Scientist: The target is the histidine-phosphotransfer (HPT) domain of a protein from Neocallimastigaceae.

Target sequence: MNADIIDMSIFGQILEMDEDENDRSFSRDLIINYYQQAIETFQKMDIALASSDLPSLSNLGHFLKGSSSSLGIVKVRQICEQIQHIGNLKEGNGTGEISPADALSRLPILVDGAKRTFIEAKDYLNSFYHIQM

Starting minibinder: IRRLRRRLRRLRRRVRRKYRRPPRRPRRPPGTPDPVPRLRRLLRFIRVLELILEWLDDFDRQVDDDDPPPSPTTRRLLRRVERKIDSIARLVA

The two are predicted to dock like this:
Amino acid sequence: MNADIIDMSIFGQILEMDEDENDRSFSRDLIINYYQQAIETFQKMDIALASSDLPSLSNLGHFLKGSSSSLGIVKVRQICEQIQHIGNLKEGNGTGEISPADALSRLPILVDGAKRTFIEAKDYLNSFYHIQM
Amino acid sequence: IRRLRRRLRRLRRRVRRKYRRPPRRPRRPPGTPDPVPRLRRLLRFIRVLELILEWLDDFDRQVDDDDPPPSPTTRRLLRRVERKIDSIARLVA
């Protein structure tokens, strides 16, 4: 269950950097910073969708893929990888080529999916850290 | 951010040199802990800190903002990162 949301082989390394299980202020502040950056990134993705700005969508996907990967946030990383490739006019796996019209039809669904999986991860992590936000 | 990344790179080299240095003469008191697991742990911490600083720096570039002030959450995180770097540096001094 939580392995589908959080990869503990990655996130566990971050938890090791906390002082102890009773002082997780380091990993907690890292996660709160990630929430803010993800929310800002999604807002920029919405702007890029409205202006059909495929290069910006690819760059924003690449950024959020990287931060999510570093924290072990599995589903957000997976969808942002697809956003990166499709914004670069490739299939979601990075191979082949697709038209700009095809990319623009698929990207709103992927951005919505990334937002939903981000909320799933945020709810899990908020419960873990006892955060109300 | 760039100064902390540079400092962290130098710290990684110090850790590798200190814990890879061959003994000048064979002297290992009985019961002395093996330094390899501590070395691996310190290098892992350094790598995590490098990744954090890298994606914070990348976020600056992705939002096409000319030198924005860091958010309160970013400032707090950077202070925590700096304190961890200081702690590791003391362990290797």
């Amino acid at each position: 269950m939580n392995a589908d949301i959080i990869d503990m082989s990655i996130f566990g390394q971050i938890l090791e950097m906390d002082e102890d299980e009773n002082d997780r202020s380091f990993s907690r502040d890292l996660i709160i910073n990630y929430y803010q950056q993800a929310i800002e990134t999604f807002q920029k993705m919405d702007i890029a969708l409205a202006s059909s700005d495929l290069p910006s969508l690819s760059n924003l996907g690449h950024f959020l893929k990287g931060s999510s990967s570093s924290l072990g946030i599995v589903k957000v990383r997976q969808i942002c990888e697809q956003i990166q490739h499709i914004g670069n006019l490739k299939e979601g796996n990075g191979t082949g080529e697709i038209s700009p019209a095809d990319a623009l039809s698929r990207l709103p669904i992927l951005v919505d999916g990334a937002k939903r999986t981000f909320i799933e991860a945020k709810d899990y992590l908020n419960s873990f850290y006892h955060i109300q936000m | 951010i760039r100064r902390l990344r540079r400092r962290l790179r130098r710290l990684r080299r110090r850790v590798r040199r200190k814990y890879r240095r061959p003994p000048r003469r064979p002297r290992r008191p009985p019961g002395t802990p093996d330094p390899v697991p501590r070395l691996r742990r310190l290098l892992r911490f350094i790598r995590v800190l490098e990744l954090i600083l890298e994606w914070l720096d990348d976020f600056d570039r992705q939002v096409d903002d000319d030198d924005p002030p860091p958010s309160p959450t970013t400032r707090r995180l950077l202070r925590r990162v700096e304190r961890k770097i200081d702690s590791i540096a003391r362990l290797v001094a």

Colleague: All the structures and effects on binding here are computed predictions, not measurements.

Scientist: Binder Arg44 forms a salt bridge with target Glu16, and binder Leu77 lies against target Leu30 and Asn33. Tell me plainly whether R44Y/L77H helps or harms predicted binding.

Colleague: It harms it greatly. The variant has no reliable pose, so its contacts can't explain why. Losing a charge pair or putting a polar ring against leucine could each be responsible.

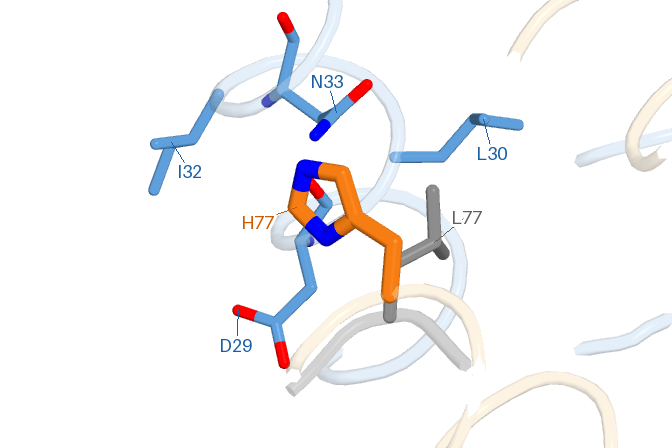
L77H, overlaid on the earlier pose near target Leu30 and Asn33, with the old side chain gray, the new orange and target residues blue. The close-ups each come from a single predicted structure, whose polar contacts are dashed; the text counts only contacts that most of the models share.

Scientist: Binder Leu51 grazes target Ser70, and binder Asp58 rests on target Phe63. Is L51M/D58A predicted to be the better binder?

Colleague: Yes, predicted better, and it becomes the current lead. The contacts hardly change. Alanine may spare the cost of burying a charge against an aromatic ring, though either mutation could contribute.

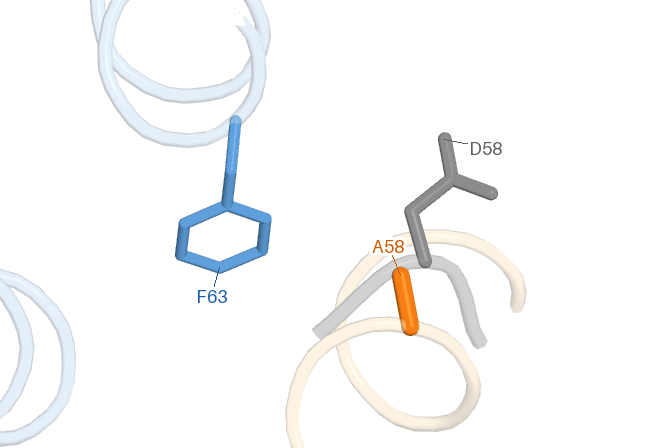
D58A beside target Phe63.

Scientist: Binder Thr73 touches target Ile32 and hydrogen-bonds to Gln36. Binder Arg80 bonds to target Ser25, touches Phe26 and pairs with Asp29. Would T73D/R80Y bind any differently from the current lead?

Colleague: Yes, far more weakly in the prediction. Asp73 only brushes the target, Tyr80 keeps just target Phe26, and binder Leu49 and Ile52 lose that ring. The lost polar bonds probably matter.

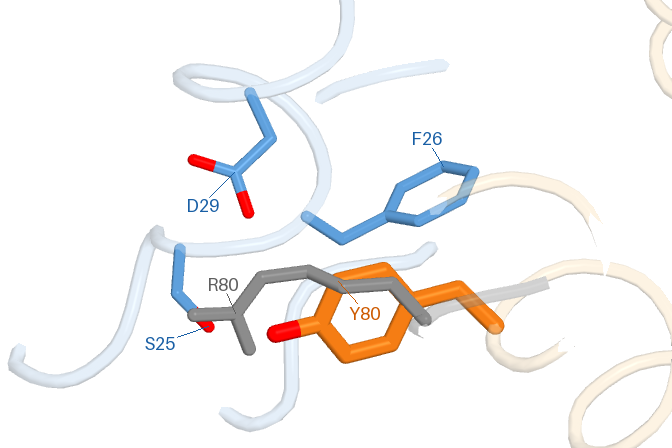
R80Y with target Ser25, Phe26 and Asp29.

Scientist: Binder Thr74 hydrogen-bonds to target Asn33, where binder Leu77 also sits. Does T74S/L77E help or harm?

Colleague: It harms predicted binding. Ser74 loses the bond, while Glu77 still meets target Leu30 and Asn33. A carboxylate probably suits that partly greasy spot poorly.

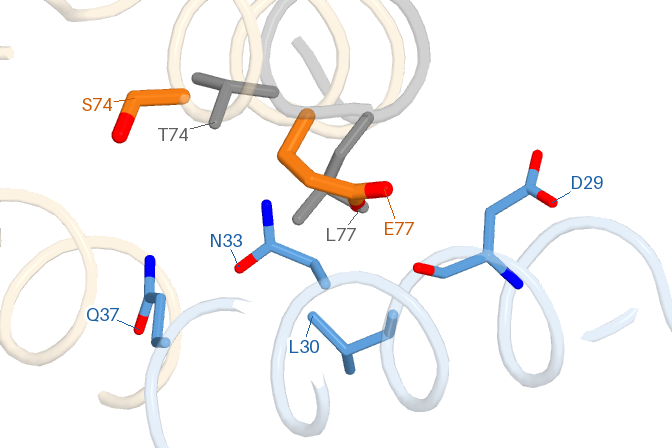
T74S/L77E near target Leu30 and Asn33.

Scientist: Binder Arg44 pairs with target Glu16. Binder Lys84 pairs with target Glu19, bonds to Met17's backbone and touches Phe26. Is R44K/K84Y predicted to be better?

Colleague: No, predicted comparable, so the current lead stays. Lys44 preserves its salt bridge. Tyr84 loses its own but keeps the backbone bond and lies against target Met17 and Phe26, which may compensate.

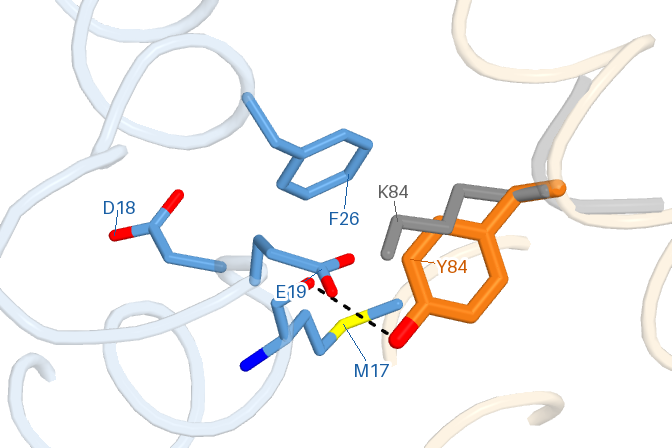
K84Y with target Met17, Glu19 and Phe26.

Scientist: Binder Leu56 skims target Asn33 and Gln37, while binder Thr73 meets target Ile32 and Gln36. Would L56Q/T73S change the binding?

Colleague: Yes, it is predicted to bind far more strongly and becomes the current lead. Gln56 hydrogen-bonds to target Asn33 and Gln37, Ser73 to Asn33, and binder Trp55 gains a bond to Gln37. These target amides seem to want polar partners, though the mutations' shares can't be separated.

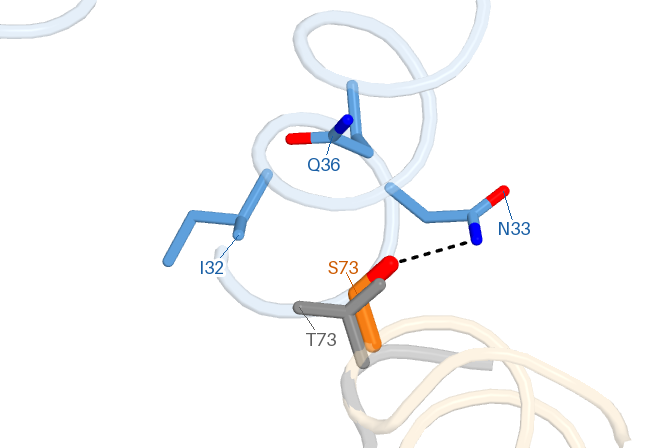
T73S with target Ile32, Asn33 and Gln36.

Scientist: Binder Phe59 covers target Gln37, Glu40 and Phe63. Binder Gln62 bonds to target Lys44 and touches Leu60 and Phe63. Does F59S/Q62R help or harm?

Colleague: The predictions say it harms. Ser59 retains only target Phe63, and Arg62 puts positive charge near target Lys44. Lost packing and repulsion are both plausible causes.

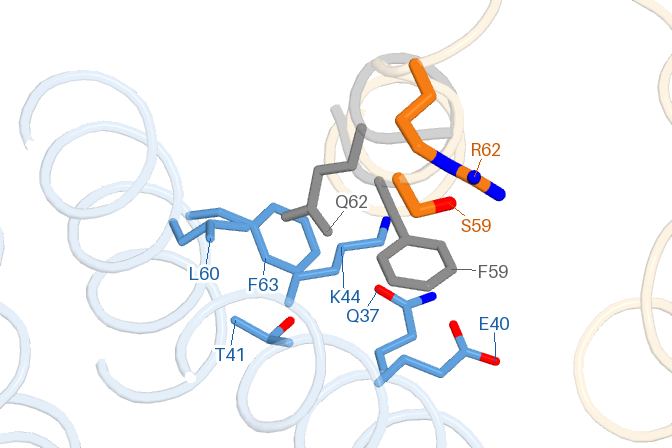
F59S/Q62R near target Gln37, Lys44 and Phe63.

Scientist: Binder Leu49 rests against target Met17 and Phe26, and binder Lys84 engages target Met17 and Glu19. Is L49M/K84E predicted to be better?

Colleague: No, predicted far worse. Met49 just grazes target Met17, and Glu84 faces target Glu19. Attraction has probably turned to repulsion as the hydrophobic packing loosens.

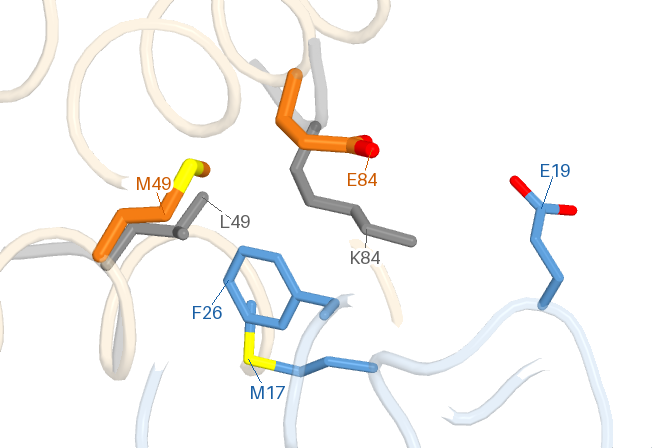
L49M/K84E with target Met17, Glu19 and Phe26.

Scientist: Binder Phe59 spans target Gln37, Glu40 and Phe63, and binder Val63 brushes target Lys44. Would F59I/V63Y bind any differently?

Colleague: Yes, more weakly, as modelled. Tyr63 leans on target Lys44, but Ile59 misses target Glu40, and binder Gln62 loses its bond to Lys44. Like serine, isoleucine may cover too little of the surface the ring occupied.

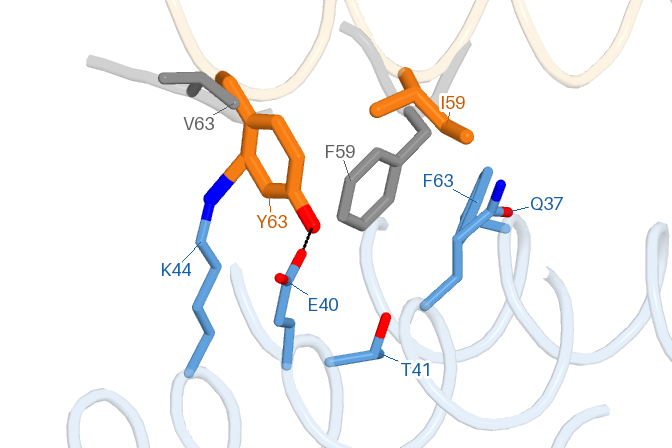
F59I/V63Y near target Glu40, Lys44 and Phe63.

Scientist: Binder Ile52 sits against target Phe26 and Leu30, and binder Leu77 against target Leu30 and Asn33. Tell me plainly whether I52M/L77F helps or harms.

Colleague: It harms predicted binding. Met52 trades target Phe26 for Ser70 and Leu71. Phe77 keeps leucine's partners, but binder Ser73 loses target Asn33. Hydrophobicity alone seems insufficient here without the matching shape.

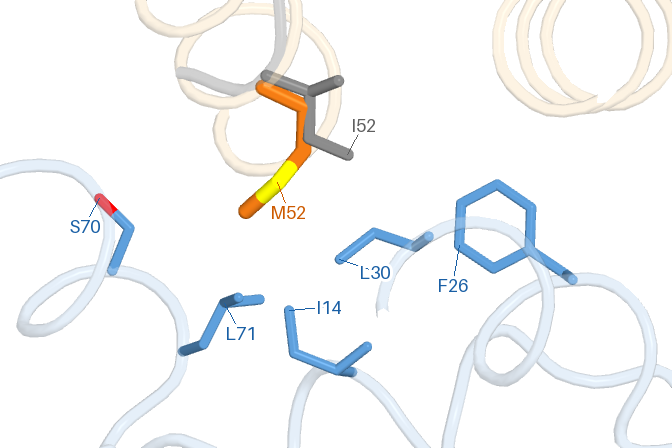
I52M with target Phe26, Leu30, Ser70 and Leu71.

Scientist: Binder Met51 now rests on target Ser70, and binder Val81 skims target Phe26. Is M51T/V81Y predicted to be the better binder?

Colleague: No, predicted much worse. Thr51 scarcely reaches target Ser70. Tyr81 meets target Phe26 and Leu30, but binder Leu49 and Ile52 lose Phe26, so the new ring may crowd out existing packing.

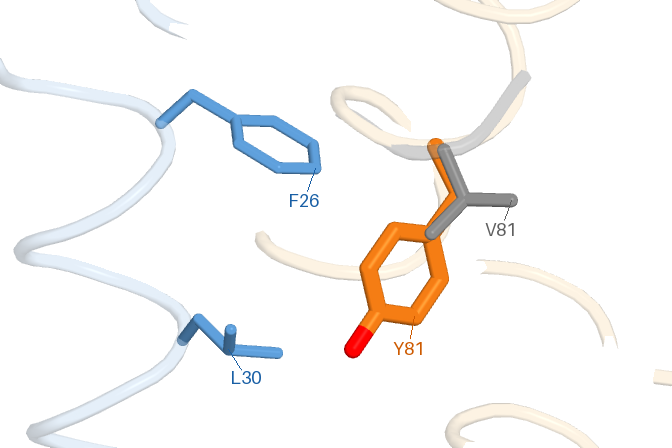
V81Y with target Phe26 and Leu30.

Scientist: Binder Arg76 lies along target Asp29, and binder Ile52 against target Phe26 and Leu30. Would I52K/R76Y make a difference?

Colleague: Yes, predicted binding weakens. Tyr76 hydrogen-bonds to target Asp29 and Lys52 to target Asn33. However, Lys52 leaves Phe26, and binder Trp55 loses target Leu30, Gln37 and Leu71. A charge probably disturbs this hydrophobic patch.

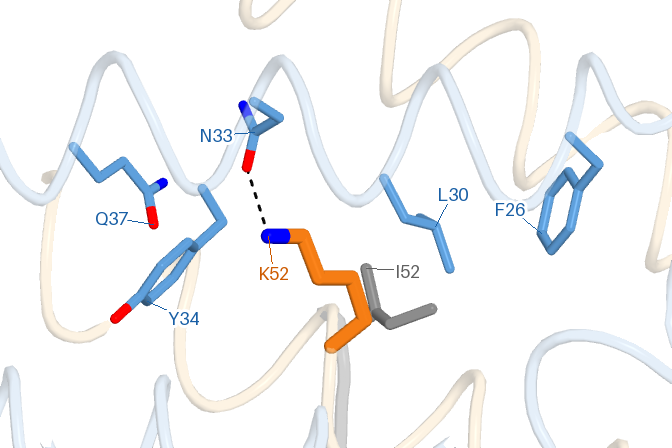
I52K near target Phe26, Leu30 and Asn33.

Scientist: Binder Ile52 and Val81 both meet target Phe26, the valine only lightly. Does I52L/V81T help or harm?

Colleague: It is predicted to harm. Thr81 still skims the ring, but Leu52 makes only glancing contact with target Phe26 and Leu30. Isoleucine's branching may fit best, although position 52 never changes alone.

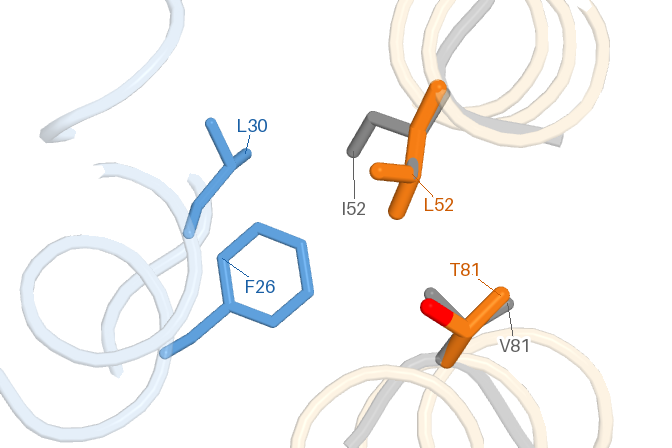
I52L/V81T with target Phe26 and Leu30.

Scientist: Binder Gln62 meets target Lys44, Leu60 and Phe63, and binder Arg76 touches target Asp29. Is Q62L/R76E predicted to be better?

Colleague: No, about the same, and it isn't kept. Leu62 gives up the Lys44 bond and lies against target Asn59, Leu60 and Phe63. Glu76 sits near the like-charged Asp29. Either both changes are tolerated or their effects cancel.

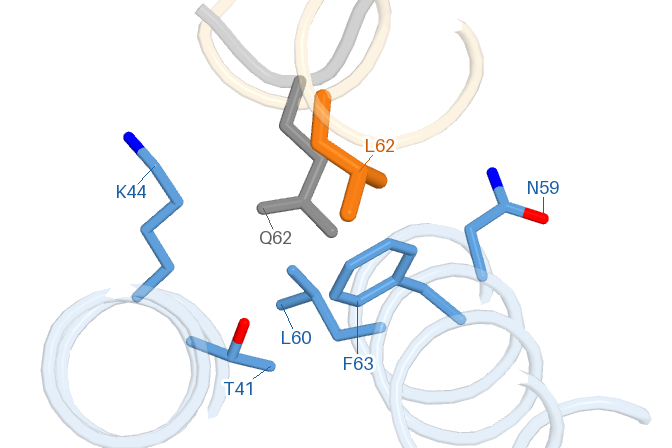
Q62L with target Lys44, Asn59, Leu60 and Phe63.

Scientist: Binder Gln62 bonds to target Lys44, and binder Lys84 engages target Met17 and Glu19. Would Q62G/K84E bind differently from the current lead?

Colleague: Yes, the prediction is far weaker. Gly62 makes no lasting contact, and Glu84 merely brushes target Phe26. Both ends of the interface seem to loosen, and glycine may also destabilize its helix.

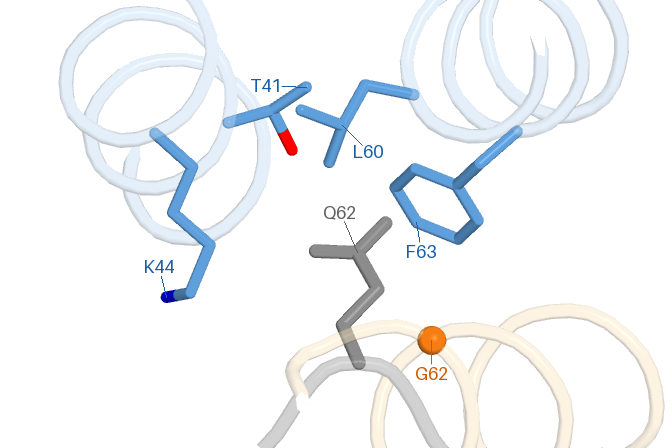
Q62G near target Lys44, Leu60 and Phe63.

Scientist: Binder Arg76 touches target Asp29, while binder Arg80 pairs with it and meets target Ser25 and Phe26. Does R76K/R80Q help or harm?

Colleague: Neither, really, in the prediction, so the current lead stands. Lys76 takes over the salt bridge, though near positively charged target Arg28. Gln80 hydrogen-bonds to target Ser25 and Asp29, apparently preserving the polar links that tyrosine lost.

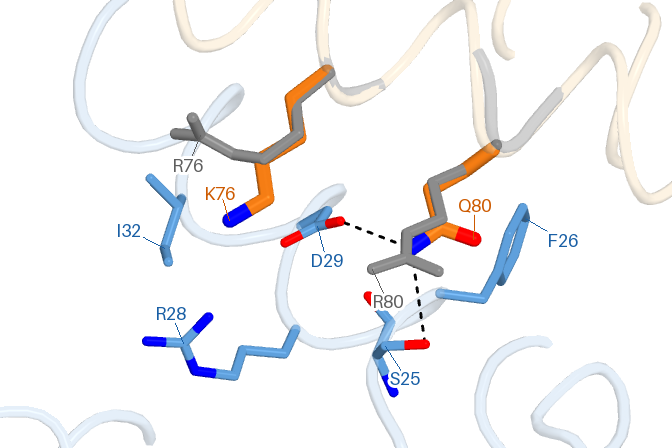
R76K/R80Q with target Ser25, Arg28 and Asp29.

Scientist: Binder Phe45 lies over target Glu16 and Met17, and binder Gln62 meets target Lys44, Leu60 and Phe63. Is F45Q/Q62V predicted to be better?

Colleague: Yes, predicted better, making it the current lead. Gln45 keeps target Met17 and bonds to Glu16's backbone. Val62 meets target Asn59, Leu60 and Phe63, while binder Val63 gains target Glu40, Thr41 and a backbone bond to Lys44. Compact valine may let this helix end settle closer, but Gln45 could equally explain the gain.

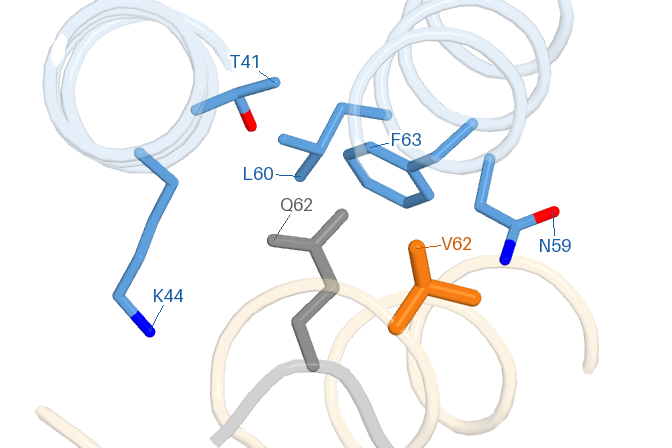
Q62V with target Asn59, Leu60 and Phe63.

Scientist: Binder Pro33, in a loop, has no regular target contact. Binder Trp55 touches target Leu30, Tyr34, Phe63, Ser67, Ser70 and Leu71, and bonds to Gln37. Would P33S/W55I bind any differently?

Colleague: No, essentially no differently in the prediction, and it isn't carried forward. Ser33 stays out of contact, and Ile55 keeps only target Phe63 and Ser67. The contacts don't explain why so much loss costs so little.

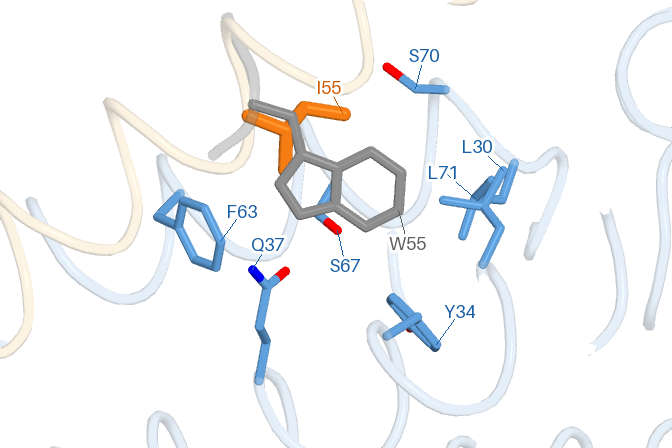
W55I with target Leu30, Tyr34, Phe63 and Ser67.

Scientist: Which design is best overall?

Colleague: The one carrying F45Q/L51M/L56Q/D58A/Q62V/T73S, predicted to bind far better than the start, with a confidently modelled interface.

Final sequence: IRRLRRRLRRLRRRVRRKYRRPPRRPRRPPGTPDPVPRLRRLLRQIRVLEMILEWQDAFDRVVDDDDPPPSPSTRRLLRRVERKIDSIARLVA

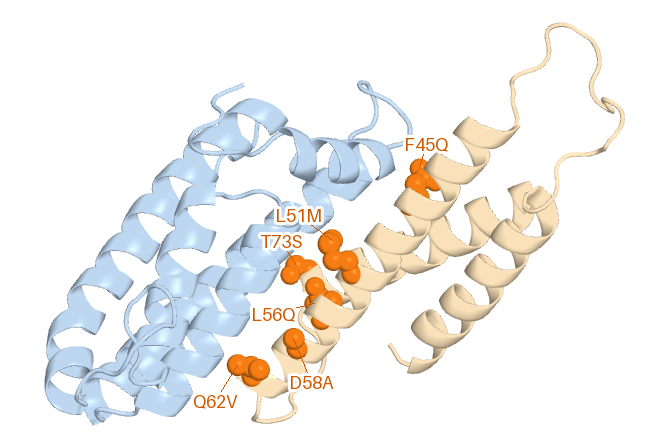
The final complex, with the target pale blue, the binder pale orange and the mutated side chains as orange spheres.

Scientist: So what does this target want from a binder?

Colleague: The mutations come in pairs, so each preference is an inference. The predictions favor well-fitted hydrophobic side chains over target Met17, Phe26 and Leu30, namely binder Leu49, Ile52 and Leu77. Around target Phe63, they favor binder Ala58, Phe59 and Val62. Binder Trp55 lies between these patches, though isoleucine appears tolerated.

They also favor neutral hydrogen-bonding partners for target Asn33, Gln36 and Gln37, supplied by binder Gln56, Ser73 and Thr74, and binder Gln45 for the backbone of target Glu16. Target Glu16, Glu19 and Asp29 suit binder Arg44, Lys84 and Arg80, although lysine, tyrosine and glutamine, respectively, seem acceptable substitutes.

The predictions argue against glutamate at binder position 84, charges at 52 or 77, arginine or glycine at 62, smaller side chains at 59, and tyrosine at 80 or 81, next to target Phe26.